User: The target is a DUF5659 domain-containing protein from Arcobacteraceae.

Target sequence: MNNKTTHLINILTQLLDGKKLSSIDIRASNSNQYFCTIKNNGIELIEVIKPNLTNRGYHLERRLNLSDDNLKKAKQYLDKLKGIV

Starting nanobody, numbered sequentially along the chain: QVQLVESGGGSVQAGGSLRLSCAASGYTSSLRITGWFRQAPGKEREGVAALNKLIDKAYYADSVKGRFTVSLDNAKNTVYLQMNSLKPEDTALYYCAARSGPGGASLSAGDYAYWGQGTQVTVSA

Predicted starting complex, target first:
Amino acid sequence: MNNKTTHLINILTQLLDGKKLSSIDIRASNSNQYFCTIKNNGIELIEVIKPNLTNRGYHLERRLNLSDDNLKKAKQYLDKLKGIV
Amino acid sequence: QVQLVESGGGSVQAGGSLRLSCAASGYTSSLRITGWFRQAPGKEREGVAALNKLIDKAYYADSVKGRFTVSLDNAKNTVYLQMNSLKPEDTALYYCAARSGPGGASLSAGDYAYWGQGTQVTVSA
Repeated sequence: MNNKTTHLINILTQLLDGKKLSSIDIRASNSNQYFCTIKNNGIELIEVIKPNLTNRGYHLERRLNLSDDNLKKAKQYLDKLKGIV
Repeated sequence: QVQLVESGGGSVQAGGSLRLSCAASGYTSSLRITGWFRQAPGKEREGVAALNKLIDKAYYADSVKGRFTVSLDNAKNTVYLQMNSLKPEDTALYYCAARSGPGGASLSAGDYAYWGQGTQVTVSA
């Protein structure tokens, strides 16, 4: 199992647990790529711009759109990733 | 349309074990979180355990950690609560409850939309 798949499983699991996540929460270089991959697989994320506490920049906070269809898609993708590993 | 039926309650001596079942029927495909609650006479209903079926993650109240285990039989659409090392203070009417959607499994009764009728557990000293 590659490092990208491990990060995707971890992120999807936390999103399906109802958590709000940003790139600063993932502790991986260029972690925004994982959120992009999730969206490219048809899963809708609600993204909110938040100011950084330690500088004047910004980051995106993400959570799942909570519609039944979106949750089903997210669960299906998670199951697919776990079956590959 | 959605029905939850608890079973497996009864009387046991302290130190004993019981397994409760929560069988769900009807249109249950969106019920992704199952919770177990209990209410002793004269006390408020309290959350005991919950299962987030989407990620196969269980949550427990501190008072039952290490003694109670929640599990799922997906083929039977049934959630179990295995109760070990039972104490007299575990005596209560036990309810299963369910809700749709994520948001970490909650031990707050107000977050649950569907409820069973309850099954009595009595633990004698």

Advisor: Every structure and outcome here is a computed prediction, with no assay behind it.

User: Does the nanobody with R32K/N52I bind more tightly or more loosely than the starting one?

Advisor: Far more loosely, by prediction. The binder's R32, in CDR1, forms a salt bridge with target D68 and leans on L71, while its N52, in CDR2, hydrogen-bonds to the backbone of target L16. Isoleucine cannot make that bond, and lysine offers a smaller charged group. The variant has no reliable placement, so neither swap can be singled out, and the start remains the working design.

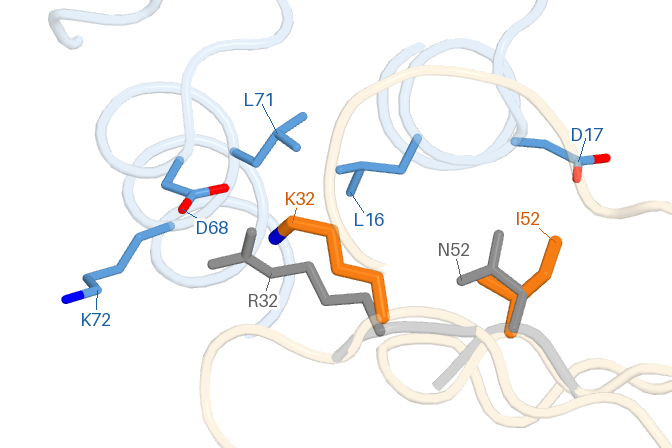
R32K/N52I laid onto the starting pose, with old side chains gray, new ones orange, and target L16, D17, D68, L71 and K72 blue. Here and below, any dashes link polar atoms that lie close in one sampled model; the discussion ignores those that don't recur across predictions.

User: Give me a call on N52K alone: keep, cut, or indifferent?

Advisor: Cut; predicted binding worsens sharply, again with no dependable pose. Lysine can donate a hydrogen bond, but the spot beside the target's L16 backbone probably needs asparagine's short, neutral amide.

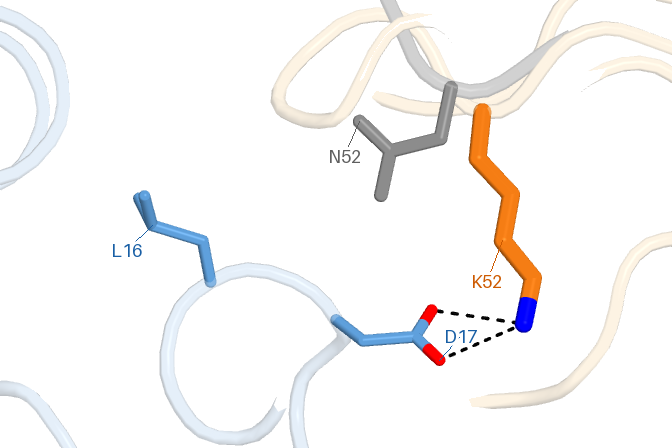
N52K with target L16 and D17.

User: Does I55H hurt or help?

Advisor: It hurts predicted binding badly. The binder's I55, in CDR2, rests against T13, L16 and D17 on a target helix. With histidine the pose is uncertain, perhaps because a flat, polar ring cannot replace that branched, nonpolar shape.

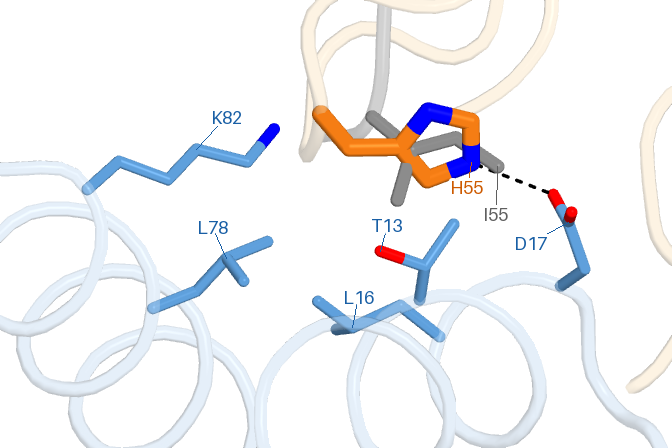
I55H with target T13, L16 and D17.

User: Is binding tighter or looser with N52K/G104L?

Advisor: Much looser, the prediction says, with no convincing pose. The binder's G104, in CDR3, makes a backbone-to-backbone hydrogen bond with target D17, which leucine might crowd. But N52K does comparable harm alone, so this step says little about G104L.

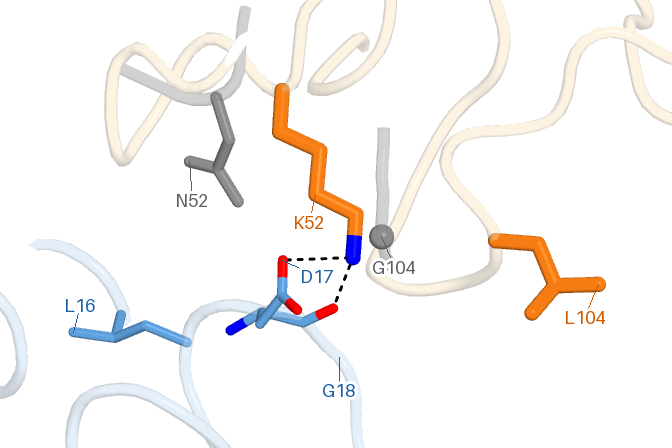
N52K/G104L with target L16, D17 and G18.

User: What is the call on S30L/I55V?

Advisor: Cut; expected binding falls steeply. The binder's S30, in CDR1, only grazes target D68, and leucine puts a greasy group near that charge. Valine trims a carbon from the side chain lying against target T13, L16 and D17. The complex is too uncertain to divide the blame.

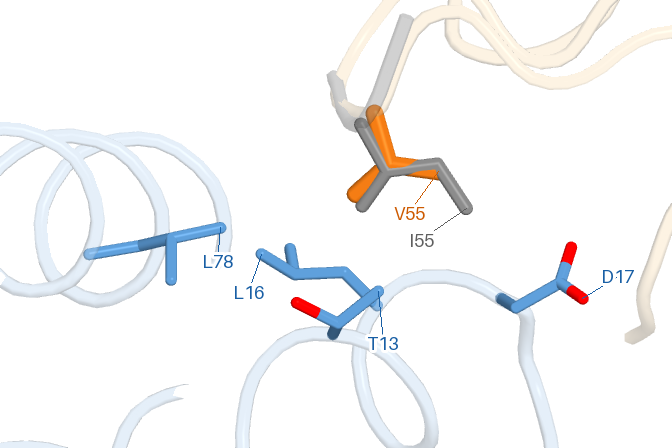
I55V with target T13, L16 and D17.

User: Say whether Y59K hurts or helps.

Advisor: It hurts predicted binding. The binder's Y59, in CDR2, hydrogen-bonds to target D17, whereas lysine finds no lasting partner despite its complementary charge. The pose moves: binder R32 loses its salt bridge to D68, and L54 stops nestling against target L16 and K75. New hydrogen bonds from binder S30, R32 and N52 apparently fail to compensate.

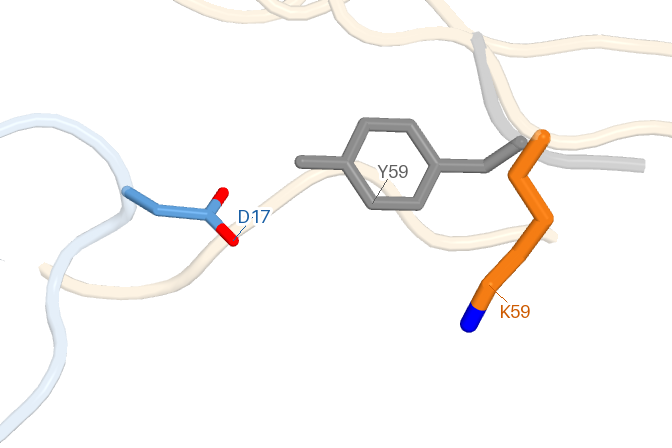
Y59K with target D17.

User: Does S30Y/G103Y tighten binding or loosen it?

Advisor: It is predicted to loosen it greatly. Binder S30 just brushes target D68, and G103, in CDR3, brushes D17 and G18. Two large rings may be too much for these margins, but without a trustworthy pose that is a guess.

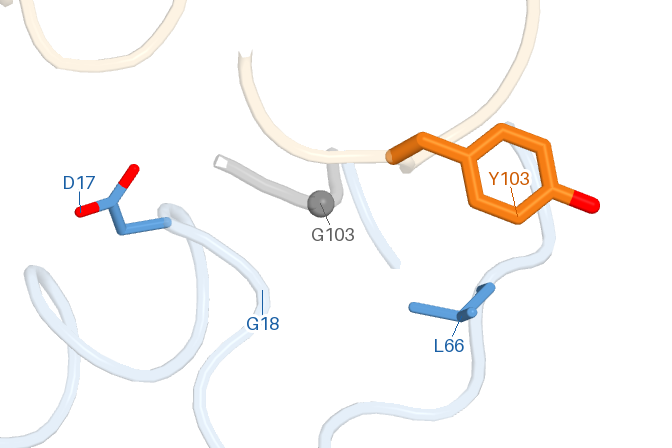
G103Y with target D17, G18 and L66.

User: Keep or cut L54M?

Advisor: Keep; predicted binding improves, making this the working design. The binder's L54, in CDR2, lies against target L16 and K75, and its backbone hydrogen-bonds to K75. Methionine retains that bond and the L16 contact but gives up the packing with K75, while binder R32 gains a hydrogen bond to the D68 backbone. A flexible, unbranched side chain may let the binder settle better, though the contacts leave this unclear.

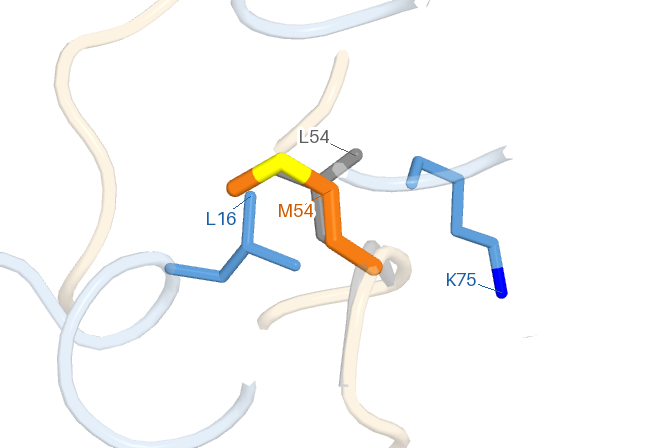
L54M with target L16 and K75.

User: Does P102I/G103E help or hurt?

Advisor: It helps, by prediction, and both CDR3 swaps join the working design. Binder P102 now packs only against target L66, whereas isoleucine spans L16, G18 and L66. E103 also meets L66, where glycine only skimmed L16, D17 and G18. Binder M54 picks up target L71 and K75, although R32 and G104 lose their hydrogen bonds to the target's backbone. Fuller cover of the leucine patch plausibly outweighs those losses, but the swaps share the credit.

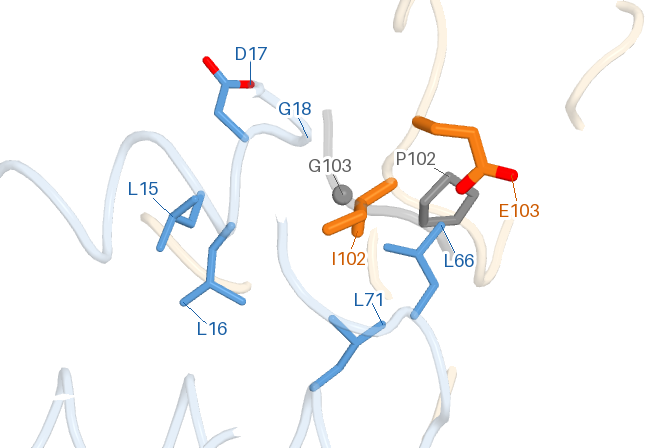
P102I/G103E with target L16, G18, L66 and L71.

User: Is K57Q/I102L tighter or looser than the working design?

Advisor: Far looser, as computed. The binder's K57, in CDR2, forms a salt bridge with target D17 while sitting near the like-charged K19; glutamine holds no steady contact. L102 keeps isoleucine's partners and adds target L71. The lost bridge or leucine's different branching could be responsible, and this step cannot separate them.

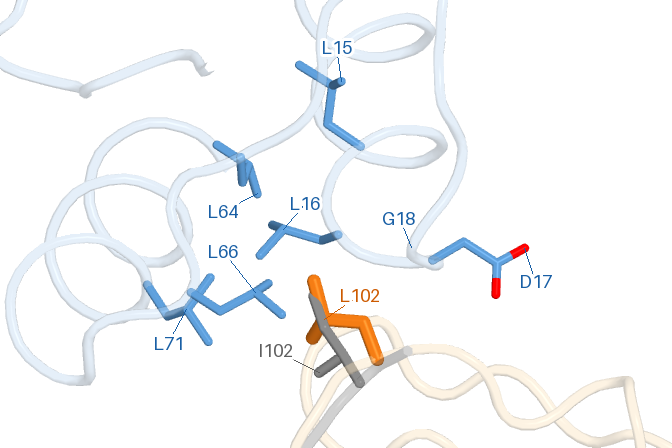
I102L with target L16, G18, L66 and L71.

User: Give me a call on R32Y/S106K.

Advisor: Keep; modelled binding improves, and both swaps enter the working design. Binder Y32 trades arginine's salt bridge with target D68 for a hydrogen bond, and lies along K72 as well as L71. In CDR3, S106 has no stable partner, but K106 engages target D17 through both a salt bridge and a backbone hydrogen bond. Binder S30 gains a hydrogen bond to D68, while M54 lets go of L71. Either swap could drive the gain.

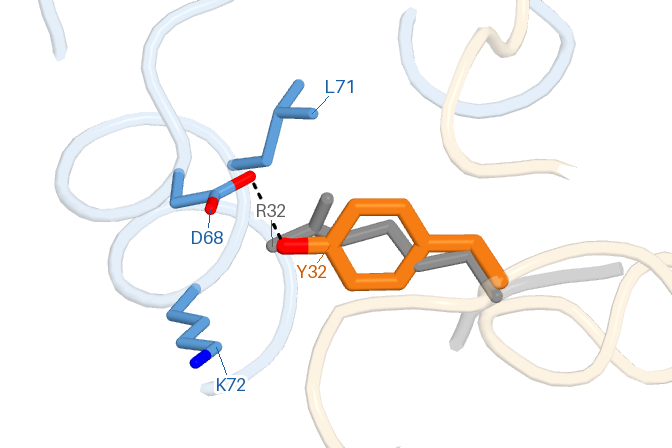
R32Y with target D68, L71 and K72.

User: Does Y32F/I55V hurt or help?

Advisor: It hurts predicted binding severely. Lacking the hydroxyl, binder F32 loses the hydrogen bond to target D68; it also leaves K72, keeping only L71. V55 still touches target T13 and L16 but no longer D17, which gains a hydrogen bond from binder N52. Both swaps shed contacts, so either may be costly.

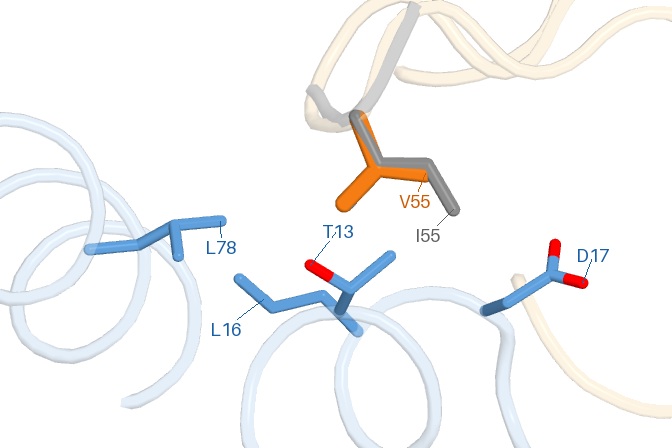
I55V with target T13, L16 and D17.

User: Does I55F bind more tightly or more loosely?

Advisor: Much more loosely, by prediction. Phenylalanine meets the same target residues, T13, L16 and D17, while binder K57 loses its salt bridge with D17 and its closeness to K19. Together with the histidine result, this suggests that a ring fits poorly here, though the contacts alone hardly explain so large a drop.

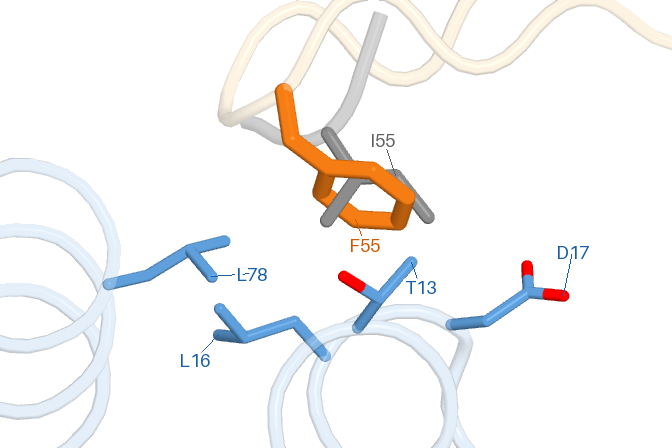
I55F with target T13, L16 and D17.

User: Keep, cut, or indifferent on Y59R?

Advisor: Indifferent; predicted binding is flat, so Y59 stays. Unlike lysine in the earlier design, arginine holds target D17, replacing tyrosine's hydrogen bond and packing with a salt bridge. Binder K106 loses its own bridge to D17, and S29 gains a hydrogen bond to target K72. The two cations may simply compete for one carboxylate.

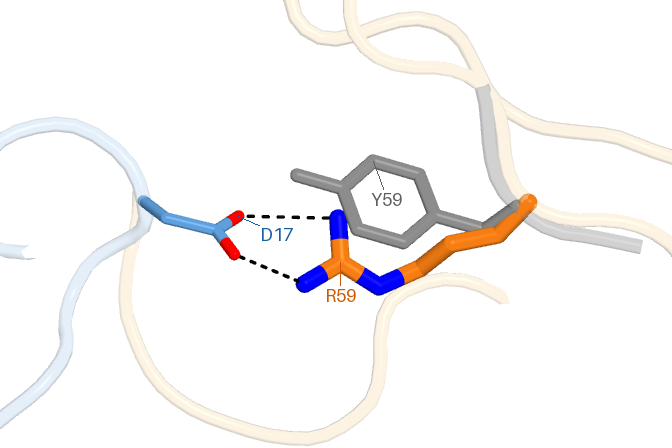
Y59R with target D17.

User: Does S29D help or hurt?

Advisor: Neither, as modelled, and it is not carried forward. The binder's S29, in CDR1, hardly reaches target K72, while aspartate forms a salt bridge with it. At the rim of an interface, such a pair may only repay the cost of displacing water.

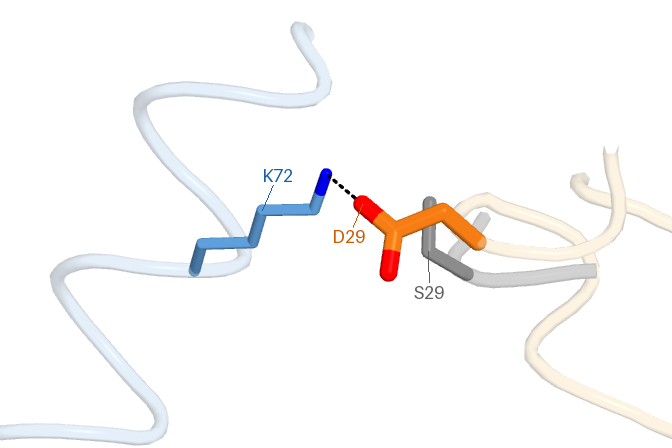
S29D with target K72.

User: Is binding tighter or looser with K57G?

Advisor: Neither; predicted binding is about the same, and K57 stays. Glycine gives up the packing and salt bridge with target D17, but also removes the like charge near K19, so the effects may cancel. That makes the lost bridge a weak explanation for the I55F drop, and casts suspicion on I102L in K57Q/I102L, without proving it.

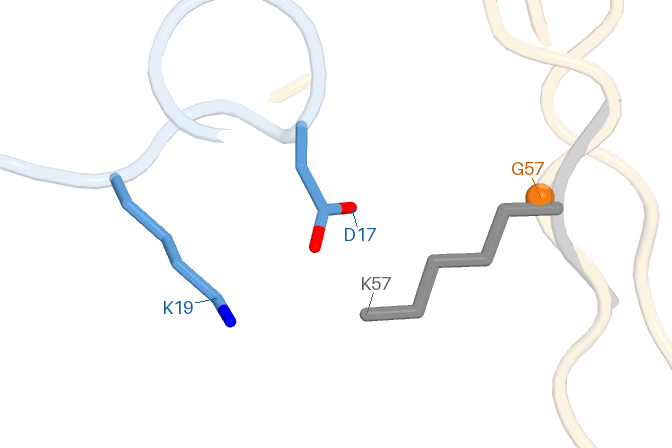
K57G with target D17 and K19.

User: What is the call on S29L/I102T?

Advisor: Cut; predicted binding worsens greatly. Binder L29 loses serine's faint contact with target K72. I102 sits against target L16, G18, L66 and L71, whereas the smaller, polar threonine only skims that region. Binder Y32 gains packing with D68, but S30 loses its hydrogen bond there. Uncovering the leucine patch is the likelier cause, though neither swap is isolated.

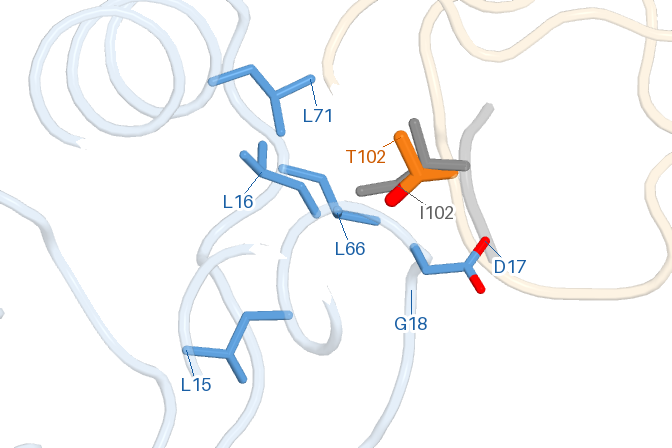
I102T with target L16, G18, L66 and L71.

User: Which design comes out best overall?

Advisor: The working design, carrying R32Y/L54M/P102I/G103E/S106K. It is predicted to bind far better than the start, with a confidently modelled interface.

Final sequence: QVQLVESGGGSVQAGGSLRLSCAASGYTSSLYITGWFRQAPGKEREGVAALNKMIDKAYYADSVKGRFTVSLDNAKNTVYLQMNSLKPEDTALYYCAARSGIEGAKLSAGDYAYWGQGTQVTVSA

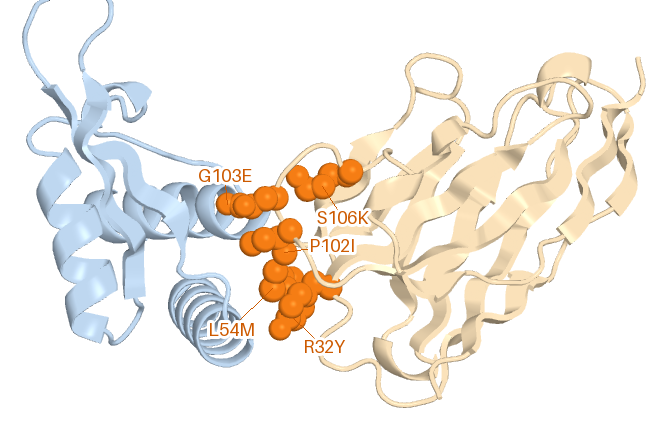
The whole final complex, with the target pale blue, the binder pale orange, and side chains that differ from the start as orange spheres.

User: What does this target want from a binder?

Advisor: The predictions favor closely fitted nonpolar side chains over the target's L16, L66 and L71. On the binder, that means isoleucine at 102, flexible methionine at 54, and isoleucine at 55, which also covers target T13.

Around that patch they favor specific polar partners. Binder N52 bonds to the target's L16 backbone, Y59 and K106 hold D17, and Y32 and S30 engage D68 and K72. Binder E103 lies against target G18 and L66 and, in the final model, forms a salt bridge with R63. The swaps at 32, 102, 103 and 106 arrive in pairs, so their individual worth is uncertain.

The predictions argue against rings at binder position 55 and lysine at 52 or 59. Valine at 55, phenylalanine at 32, and leucine or threonine at 102 are suspect, though seen only alongside other swaps. A salt bridge alone promises little: adding one at 29 or 59, or removing the one at 57, leaves predicted binding about unchanged.